Shaping a minibinder to the helical face of HPr

On the phosphocarrier protein HPr, two helical stretches and an adjoining loop form the surface that this 79-residue minibinder covers. One stretch presents small alanines beside an arginine and a lysine, the other an isoleucine and a cluster of methionines, and the loop adds a lysine and a serine. The structures here are models, and every effect on binding is predicted rather than measured.

The target sequence: MIRRPITIINKLGLHARAAAKLVGKASEFDSSIQISRKGRQVDAKSIMPVMMLAASQGSEVELIVDGPDESEAVDALVTLINDYFGEGE

The starting binder: GDEEEDEKELAIIEKIMDKLAKLIEKLAKKPGDKDYALLKKIQAILNKIAVKVVDMPEAFEKFEKLLSKAIEVQEKELA

Predicted starting complex, target first:
């Protein structure tokens, strides 16, 4: 199990397109993937709960990943987030 | 060819989104109803469609409207 704190840095935060990319990337992995904000922990493979985190730019979240491919999943998600969900900002 | 397969997939996705719109309206008509099975079905469909349409600009625009409405309905019913 890996717990990775990370900050949402893209301008629009976890808006619909970013959330869809997060869910799509998370769904590539067999591991259980949870994302937590302000004590609310949700399945990162489920788009409605992810949207309802309301994680704006600057929001601190925690990735909680547990499974056979957990290291690869964390690396991929951290890369996606730090790459501004491919939005350029 | 490949374009025919893409057109069939898009048509299937659009039919699924039409059904999703009706399910969301059904959930919205019964405020306070504990239809968690319907909510769970809506969530499952949204998850499946999100992955398929994220790179399809026109389909994603329709999906985003449905997603926003589903969230609004859930927040009103669970508030």
């Amino acid at each position: 199990m890996i717990r990775r704190p990370i900050t949402i840095i893209n301008k629009l935060g976890l808006h619909a397109r970013a959330a869809a990319k997060l869910v799509g990337k998370a769904s590539e992995f067999d591991s259980s993937i949870q994302i937590s904000r302000k004590g609310r922990q949700v399945d990162a493979k489920s788009i409605m709960p992810v949207m309802m985190l309301a994680a704006s730019q600057g929001s601190e979240v925690e990735l909680i990943v547990d499974g056979p491919d957990e290291s690869e999943a964390v690396d991929a998600l951290v890369t996606l987030i730090n790459d501004y969900f491919g939005e350029g900002e | 060819g490949d374009e025919e397969e893409d057109e069939k997939e898009l048509a299937i996705i659009e039919k699924i989104m039409d059904k999703l719109a009706k399910l969301i309206e059904k959930l919205a008509k019964k405020p306070g109803d504990k239809d968690y099975a319907l909510l769970k079905k809506i969530q499952a469909i949204l998850n499946k469609i999100a992955v398929k349409v994220v790179d399809m600009p026109e389909a994603f625009e329709k999906f985003e409207k449905l997603l926003s409405k589903a969230i609004e309905v859930q927040e009103k019913e669970l508030a």

From the binder's second helix, Leu46 meets HPr's Met48, while Asn47 rests on HPr's Ser46 and hydrogen-bonds to the backbone of its Ile47. Val54, in the following binder loop, lies against the alanine-bearing stretch, and the third helix spans both stretches. Each mutant is built on the incumbent, the best design so far, and compared with it.

What do L46A, F60W and L67Y do together? The mutant underperforms badly in silico. In the incumbent, Phe60 covers HPr's Ala16, Arg17 and Ala20, and Leu67 lies against its Ile47, Met48 and Met51. The mutant cannot be placed reliably. Larger rings may crowd both sites, while alanine probably gives up some of Leu46's reach.

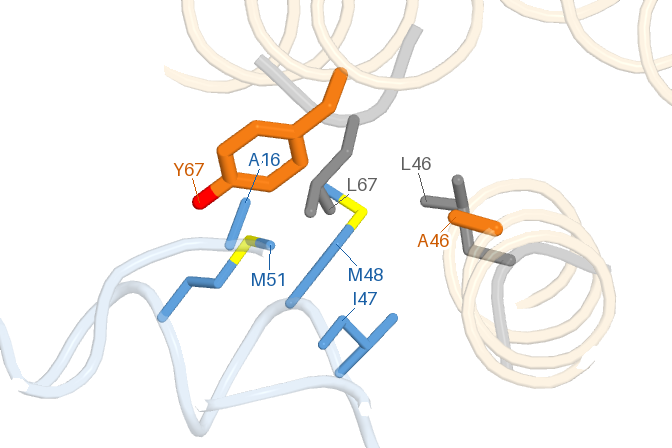
L67Y and L46A, with old side chains in gray, new ones in orange, and HPr's Ala16, Ile47, Met48 and Met51 in blue. Only one of the repeated predictions is pictured each time, with dashes for its possible hydrogen bonds; the discussion ignores those that don't recur across predictions.

How do Q43E, A50T and F60L fare? Predicted binding is much weaker. On the second helix, Glu43 gains a hydrogen bond to HPr's Ser46, and Thr50 settles against its Ala20 and Val23. However, Leu60 keeps only Arg17 of the ring's target partners, and the binder's Val54 loses its backbone hydrogen bond to that arginine. These losses seem to outweigh the gains.

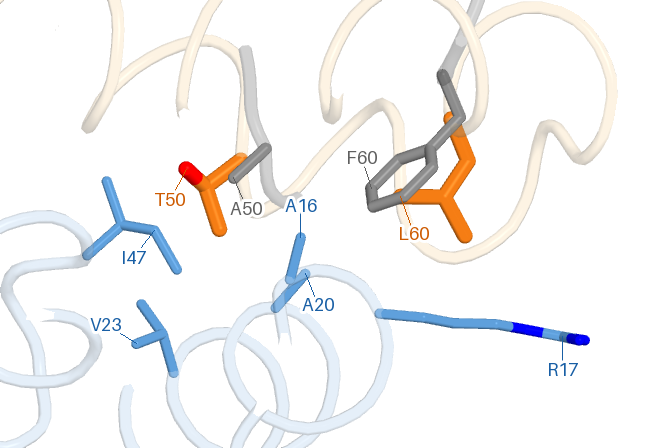
F60L and A50T beside HPr's Ala16, Arg17, Ala20, Val23 and Ile47.

What about V51N with E64L? The calculation strongly disfavors the pair. The binder's Val51 only grazes HPr's Gly24, and Glu64 leans on HPr's Ala16. No dependable binding arrangement emerges for the mutant, and such modest original contacts do not explain so large an effect.

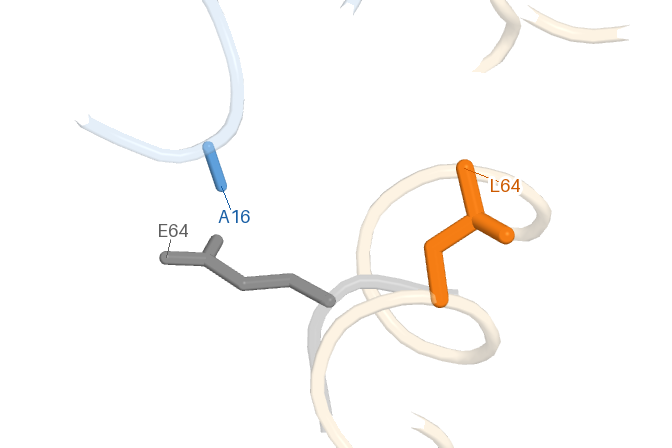
E64L, overlaid on the incumbent's pose, near HPr's Ala16.

Do L46A, N47D and Q74L change anything? Predicted binding stays about level, and the incumbent remains. Asp47 keeps the hydrogen bond to the target's Ile47 backbone and adds one to its Ser46. Ala46 merely brushes HPr, and Leu74 meets HPr's Met52 where glutamine met Met48. That methionine also gains the binder's Ile42 as a partner and loses Ile71, so gains and losses may cancel.

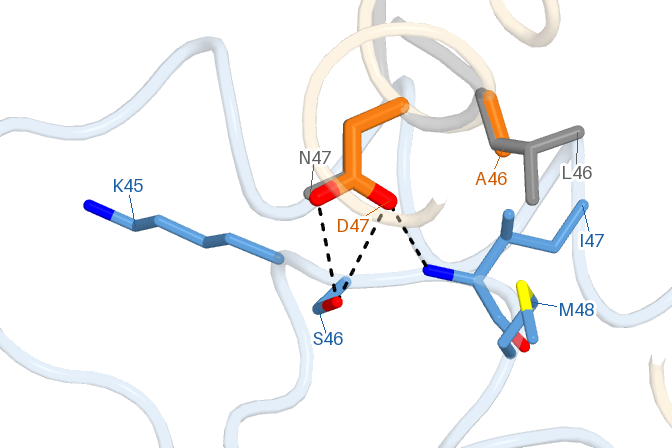
N47D and L46A beside HPr's Lys45, Ser46, Ile47 and Met48.

What happens with N47Y and E64D? This mutant underperforms by a wide margin in silico, with no trustworthy placement on HPr. Tyrosine is probably too bulky for the spot where asparagine approaches the target's Ile47 backbone, and the shorter Asp64 might not reach the target's Ala16.

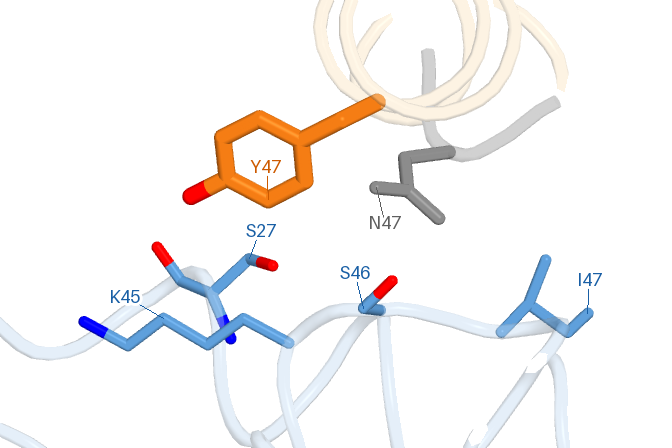
N47Y, overlaid on the incumbent's pose, with HPr's Ser27, Lys45, Ser46 and Ile47.

How does the binder respond to L46F, V54K and A70I? Its predicted binding is far weaker, and its position on HPr becomes uncertain. Val54 normally nestles against the target's Ala20 and Lys21, close to Arg17, so a lysine there could face charge repulsion. The other two substitutions enlarge side chains that already touch HPr's Met48 and may crowd it.

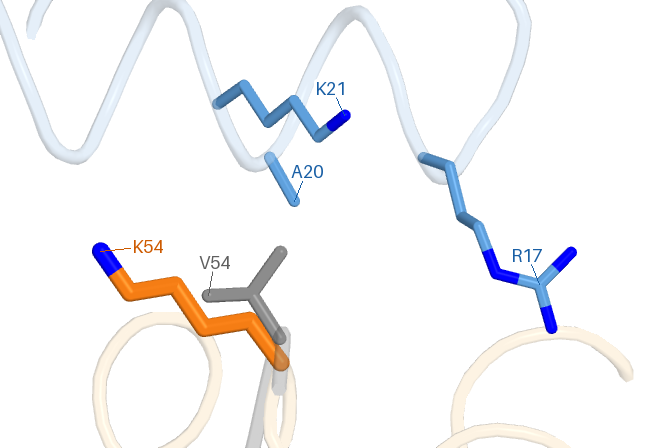
V54K next to HPr's Arg17, Ala20 and Lys21.

What comes of Q43W and Q74I? They are heavily disfavored by the calculation. Trp43 presses on HPr's Met48, which glutamine only skimmed, and Ile74 keeps Met48 while adding HPr's Met52. The contacts do not account for the result, a reminder that more hydrophobic contact need not improve a design.

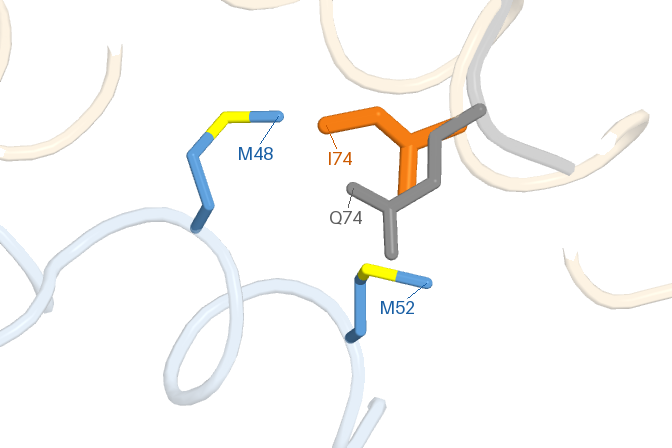
Q74I with HPr's Met48 and Met52.

Where do F63D, E64A and E75W lead? To much weaker predicted binding, without a reliable model of the complex. In the incumbent, Phe63 sits against HPr's Ile47, Glu64 against its Ala16, and Glu75 at the fringe of its Met52. Replacing a ring with a charge beside isoleucine is a plausible cost, though the three effects cannot be separated.

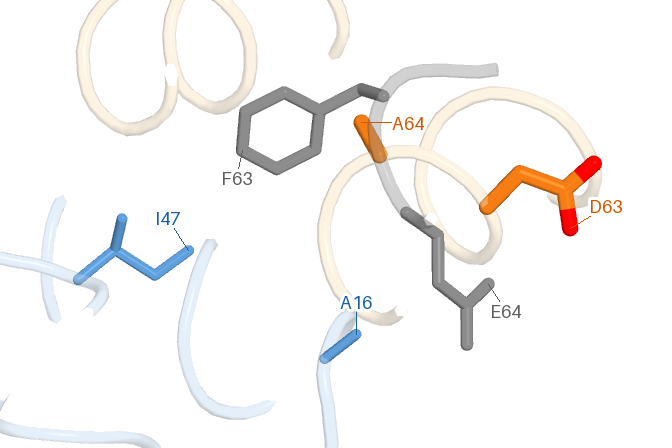
F63D and E64A, overlaid on the incumbent's pose, near HPr's Ala16 and Ile47.

What if the phenylalanines at the interface become aliphatic, through F60I and F63L? The mutant underperforms severely in silico. Ile60 retains the target's Arg17 but loses Ala16 and Ala20, and Leu63 no longer holds any lasting contact with HPr. Being hydrophobic is apparently not enough here, and the reach of the rings probably matters.

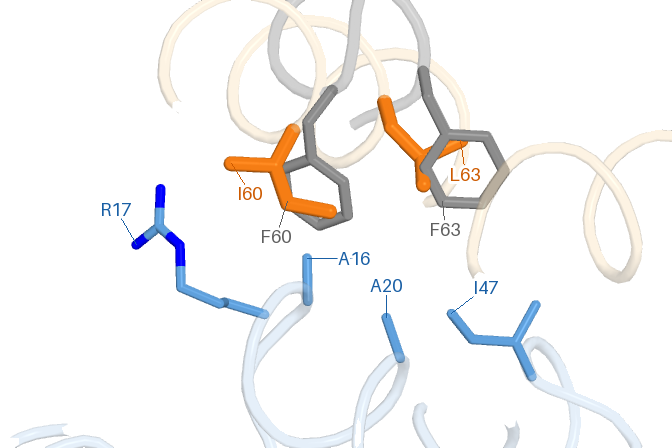
F60I and F63L facing HPr's Ala16, Arg17, Ala20 and Ile47.

How does N47D do alongside K76A? It outperforms the incumbent in silico, and both substitutions carry forward. Asp47 again adds a hydrogen bond to HPr's Ser46 while keeping the one to its Ile47 backbone, although the binder's Ile71 slips off HPr's Met48. A carboxylate is well suited to accepting bonds from a hydroxyl and a backbone amide. Position 76 makes no sustained target contact before or after, but an indirect contribution remains possible.

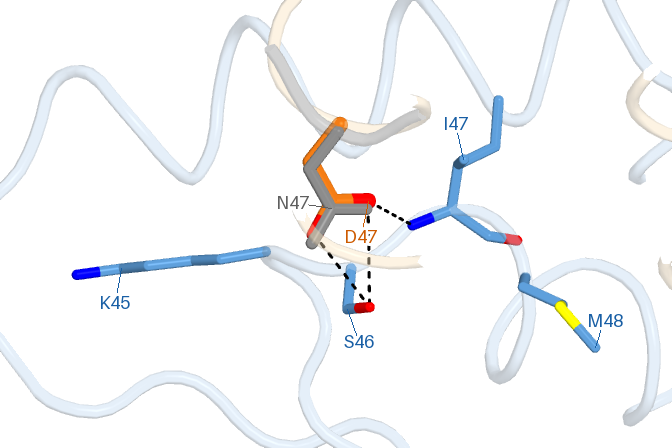
N47D beside HPr's Lys45, Ser46, Ile47 and Met48.

What do L46A and Q74L do with Asp47 already in place? Predicted binding is weaker. Leu74 touches HPr's Met48 and Met52, as Gln74 now does, while Ala46 keeps only glancing contact. The binder also loses Val54's hydrogen bond to the target's Arg17 and Ala70's contact with Met48. This suggests that N47D offset the pair's cost when all three came together.

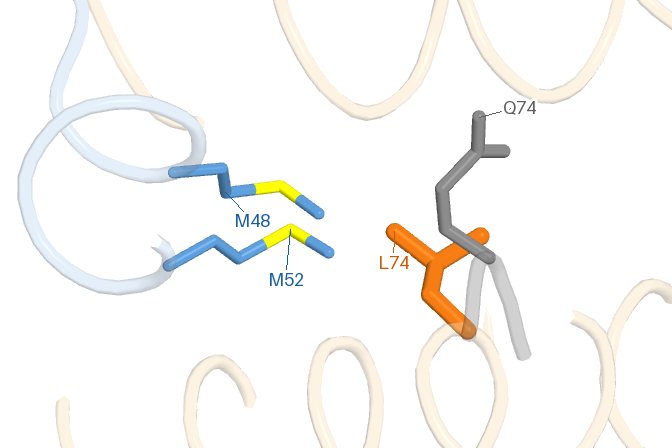
Q74L against HPr's Met48 and Met52.

What follows from D47N, V54A and F60Y? The calculation disfavors them sharply and finds no convincing way to seat the binder. Asparagine previously lacked the hydrogen bond to HPr's Ser46, alanine offers less surface to its Ala20 and Lys21, and tyrosine brings a hydroxyl to a largely nonpolar contact. Any of these could contribute.

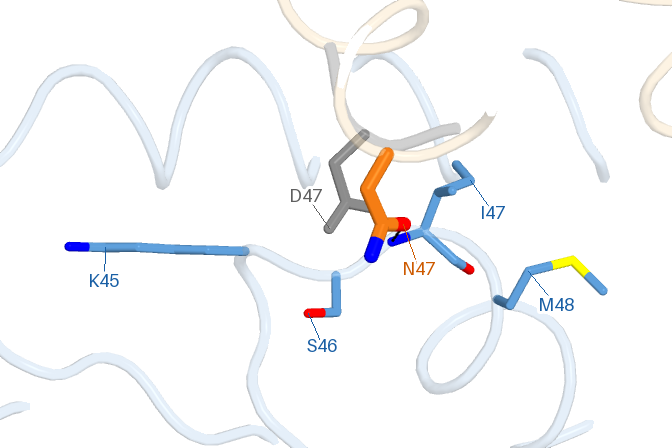
D47N near HPr's Lys45, Ser46, Ile47 and Met48.

And A50L, F63H and I71L? Modeled binding is far weaker, and the mutant's contacts are too uncertain to read. Ala50 lies just within reach of HPr's Ala20 and Ile47, where leucine may not fit. Histidine is a more polar partner for that isoleucine, and Leu71 reshapes a side chain that rested on the target's Met51 and Met52.

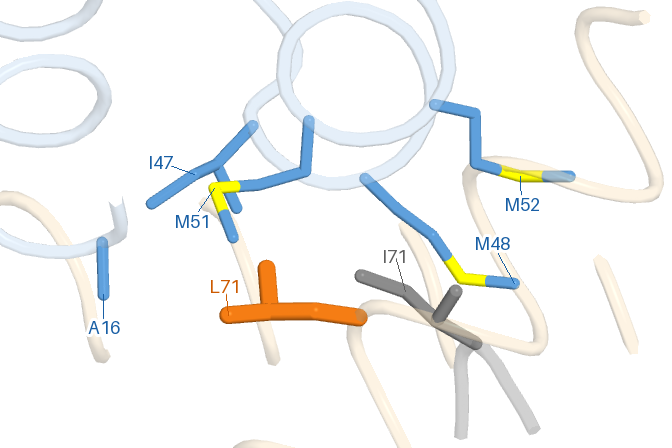
I71L, overlaid on the incumbent's pose, with HPr's Ala16, Ile47, Met48, Met51 and Met52.

How does F60Y fare when paired with A70I? It underperforms greatly in silico. Tyr60 hydrogen-bonds to the backbone of HPr's Arg17 but leaves Ala20, while Ile70 stays on HPr's Met48. The binder's Ala50, Val51 and Leu67 pick up contacts, yet Val54 comes away from the target's Ala20 and Lys21. The interface seems to shift in a way that the new bond does not repay.

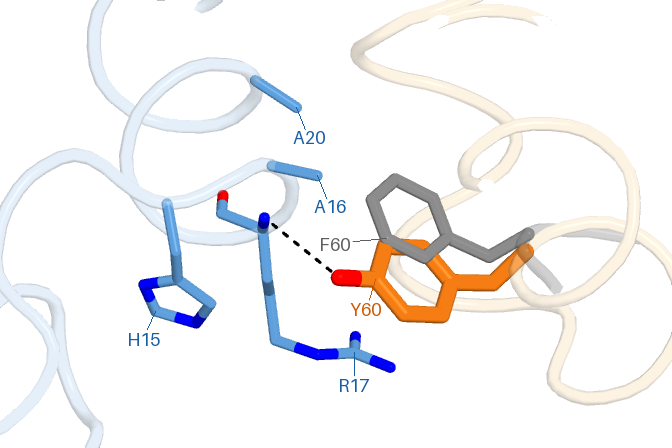
F60Y among HPr's His15, Ala16, Arg17 and Ala20.

What is the effect of D47Y, D55W and L67R? Predicted binding drops steeply, and no credible complex emerges. Tyrosine removes the carboxylate that bonds to HPr's Ser46 and Ile47, and arginine puts a charge where Leu67 met HPr's Ile47, Met48 and Met51. Both look costly. Asp55 hardly reaches the target's Arg17, so its role is less clear.

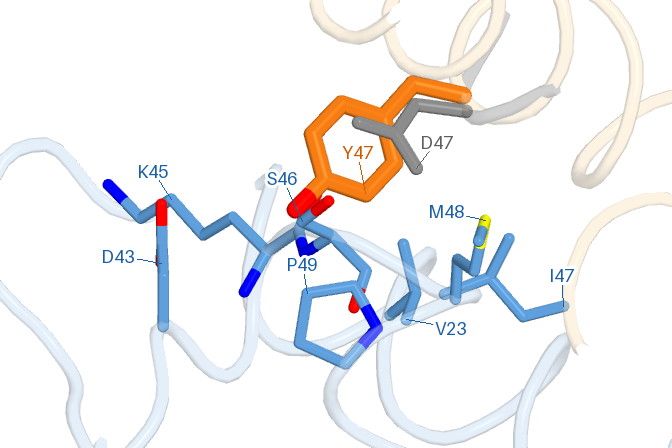
D47Y, overlaid on the incumbent's pose, with HPr residues including Lys45, Ser46, Ile47 and Met48.

What about changing charges with D47K, D55Y and F60E? This mutant is strongly disfavored by the calculation, which leaves its placement unresolved. A lysine side chain cannot accept the hydrogen bonds that Asp47 does. Glutamate is probably a poor replacement for a ring over HPr's Ala16 and Ala20, even with Arg17 nearby.

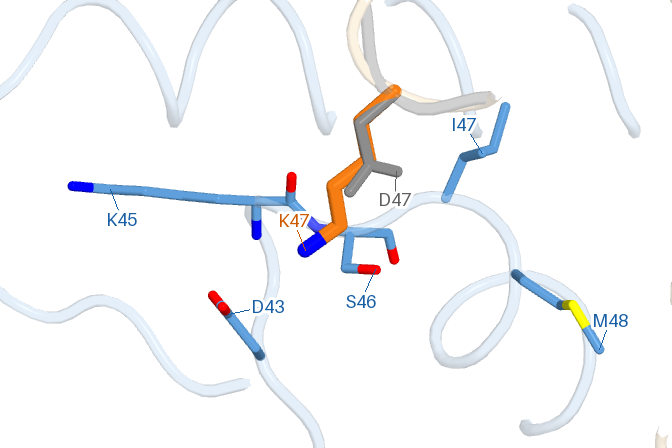
D47K, overlaid on the incumbent's pose, with HPr's Asp43, Lys45, Ser46, Ile47 and Met48.

How do D2P, Q43G and E75K turn out? Predicted binding is stronger, and this mutant becomes the incumbent. Lys75 lies against HPr's Met52, which glutamate scarcely reached, perhaps helped by its longer hydrocarbon stem. Gly43 largely withdraws from HPr's Met48, and Pro2, in the first helix, stays off the target. The binder's Ile71 trades Met52 for Met48, Leu67 leaves Met48, and Asp47 loses its hydrogen bond to HPr's Ser46. These mixed changes do not single out a cause.

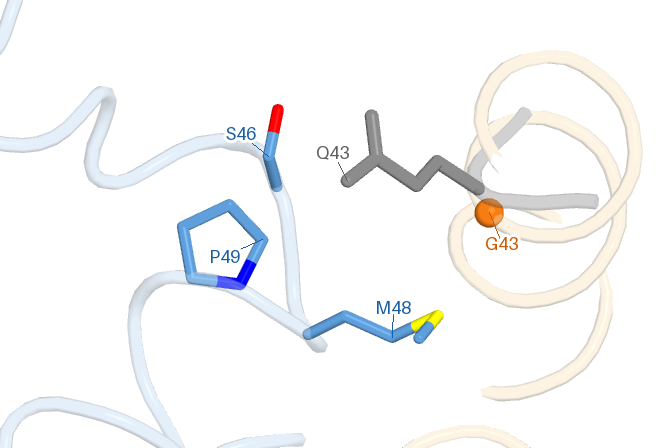
Q43G near HPr's Ser46, Met48 and Pro49.

That mutant is the best design overall. It carries D2P, Q43G, N47D, E75K and K76A, far outperforms the starting binder in silico, and has a confidently modeled interface.

Its sequence: GPEEEDEKELAIIEKIMDKLAKLIEKLAKKPGDKDYALLKKIGAILDKIAVKVVDMPEAFEKFEKLLSKAIEVQKAELA

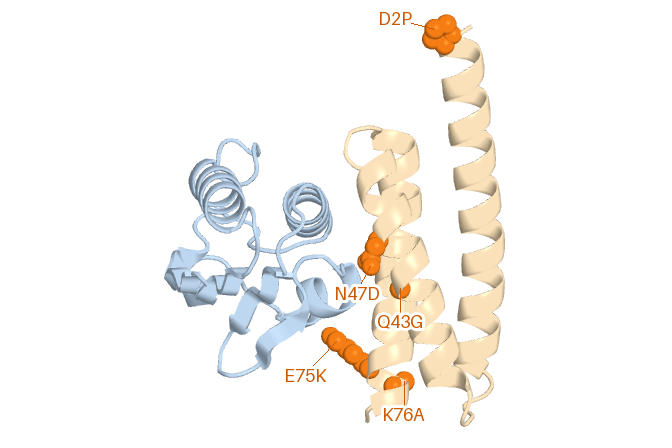
The whole final complex, with HPr in pale blue, the binder in pale orange, and side chains that differ from the start as orange spheres.

So what does HPr want from a binder? Since every mutant combines substitutions, the lessons for single positions are inferences. The predictions favor a closely fitted hydrophobic center, with Phe60 over the target's Ala16, Arg17 and Ala20, Phe63 and Leu67 against its Ile47, and Leu46, Ala70 and Ile71 around its Met48. They also favor keeping Val54, whose backbone bonds to HPr's Arg17, and Glu64 beside HPr's Ala16.

At binder position 47, the predictions favor a short hydrogen-bond acceptor facing the target's Ile47 backbone, preferably aspartate, although its extra bond to Ser46 appears dispensable. Along the edge of the methionine cluster, the favored design has Gly43, Gln74 and Lys75, and mutants with greasier residues there show no computed gain. The changes to avoid, by these predictions, are replacing either interface phenylalanine, putting charge into the hydrophobic center, placing tyrosine or lysine at position 47, and enlarging the binder's Ala50 or Ala70.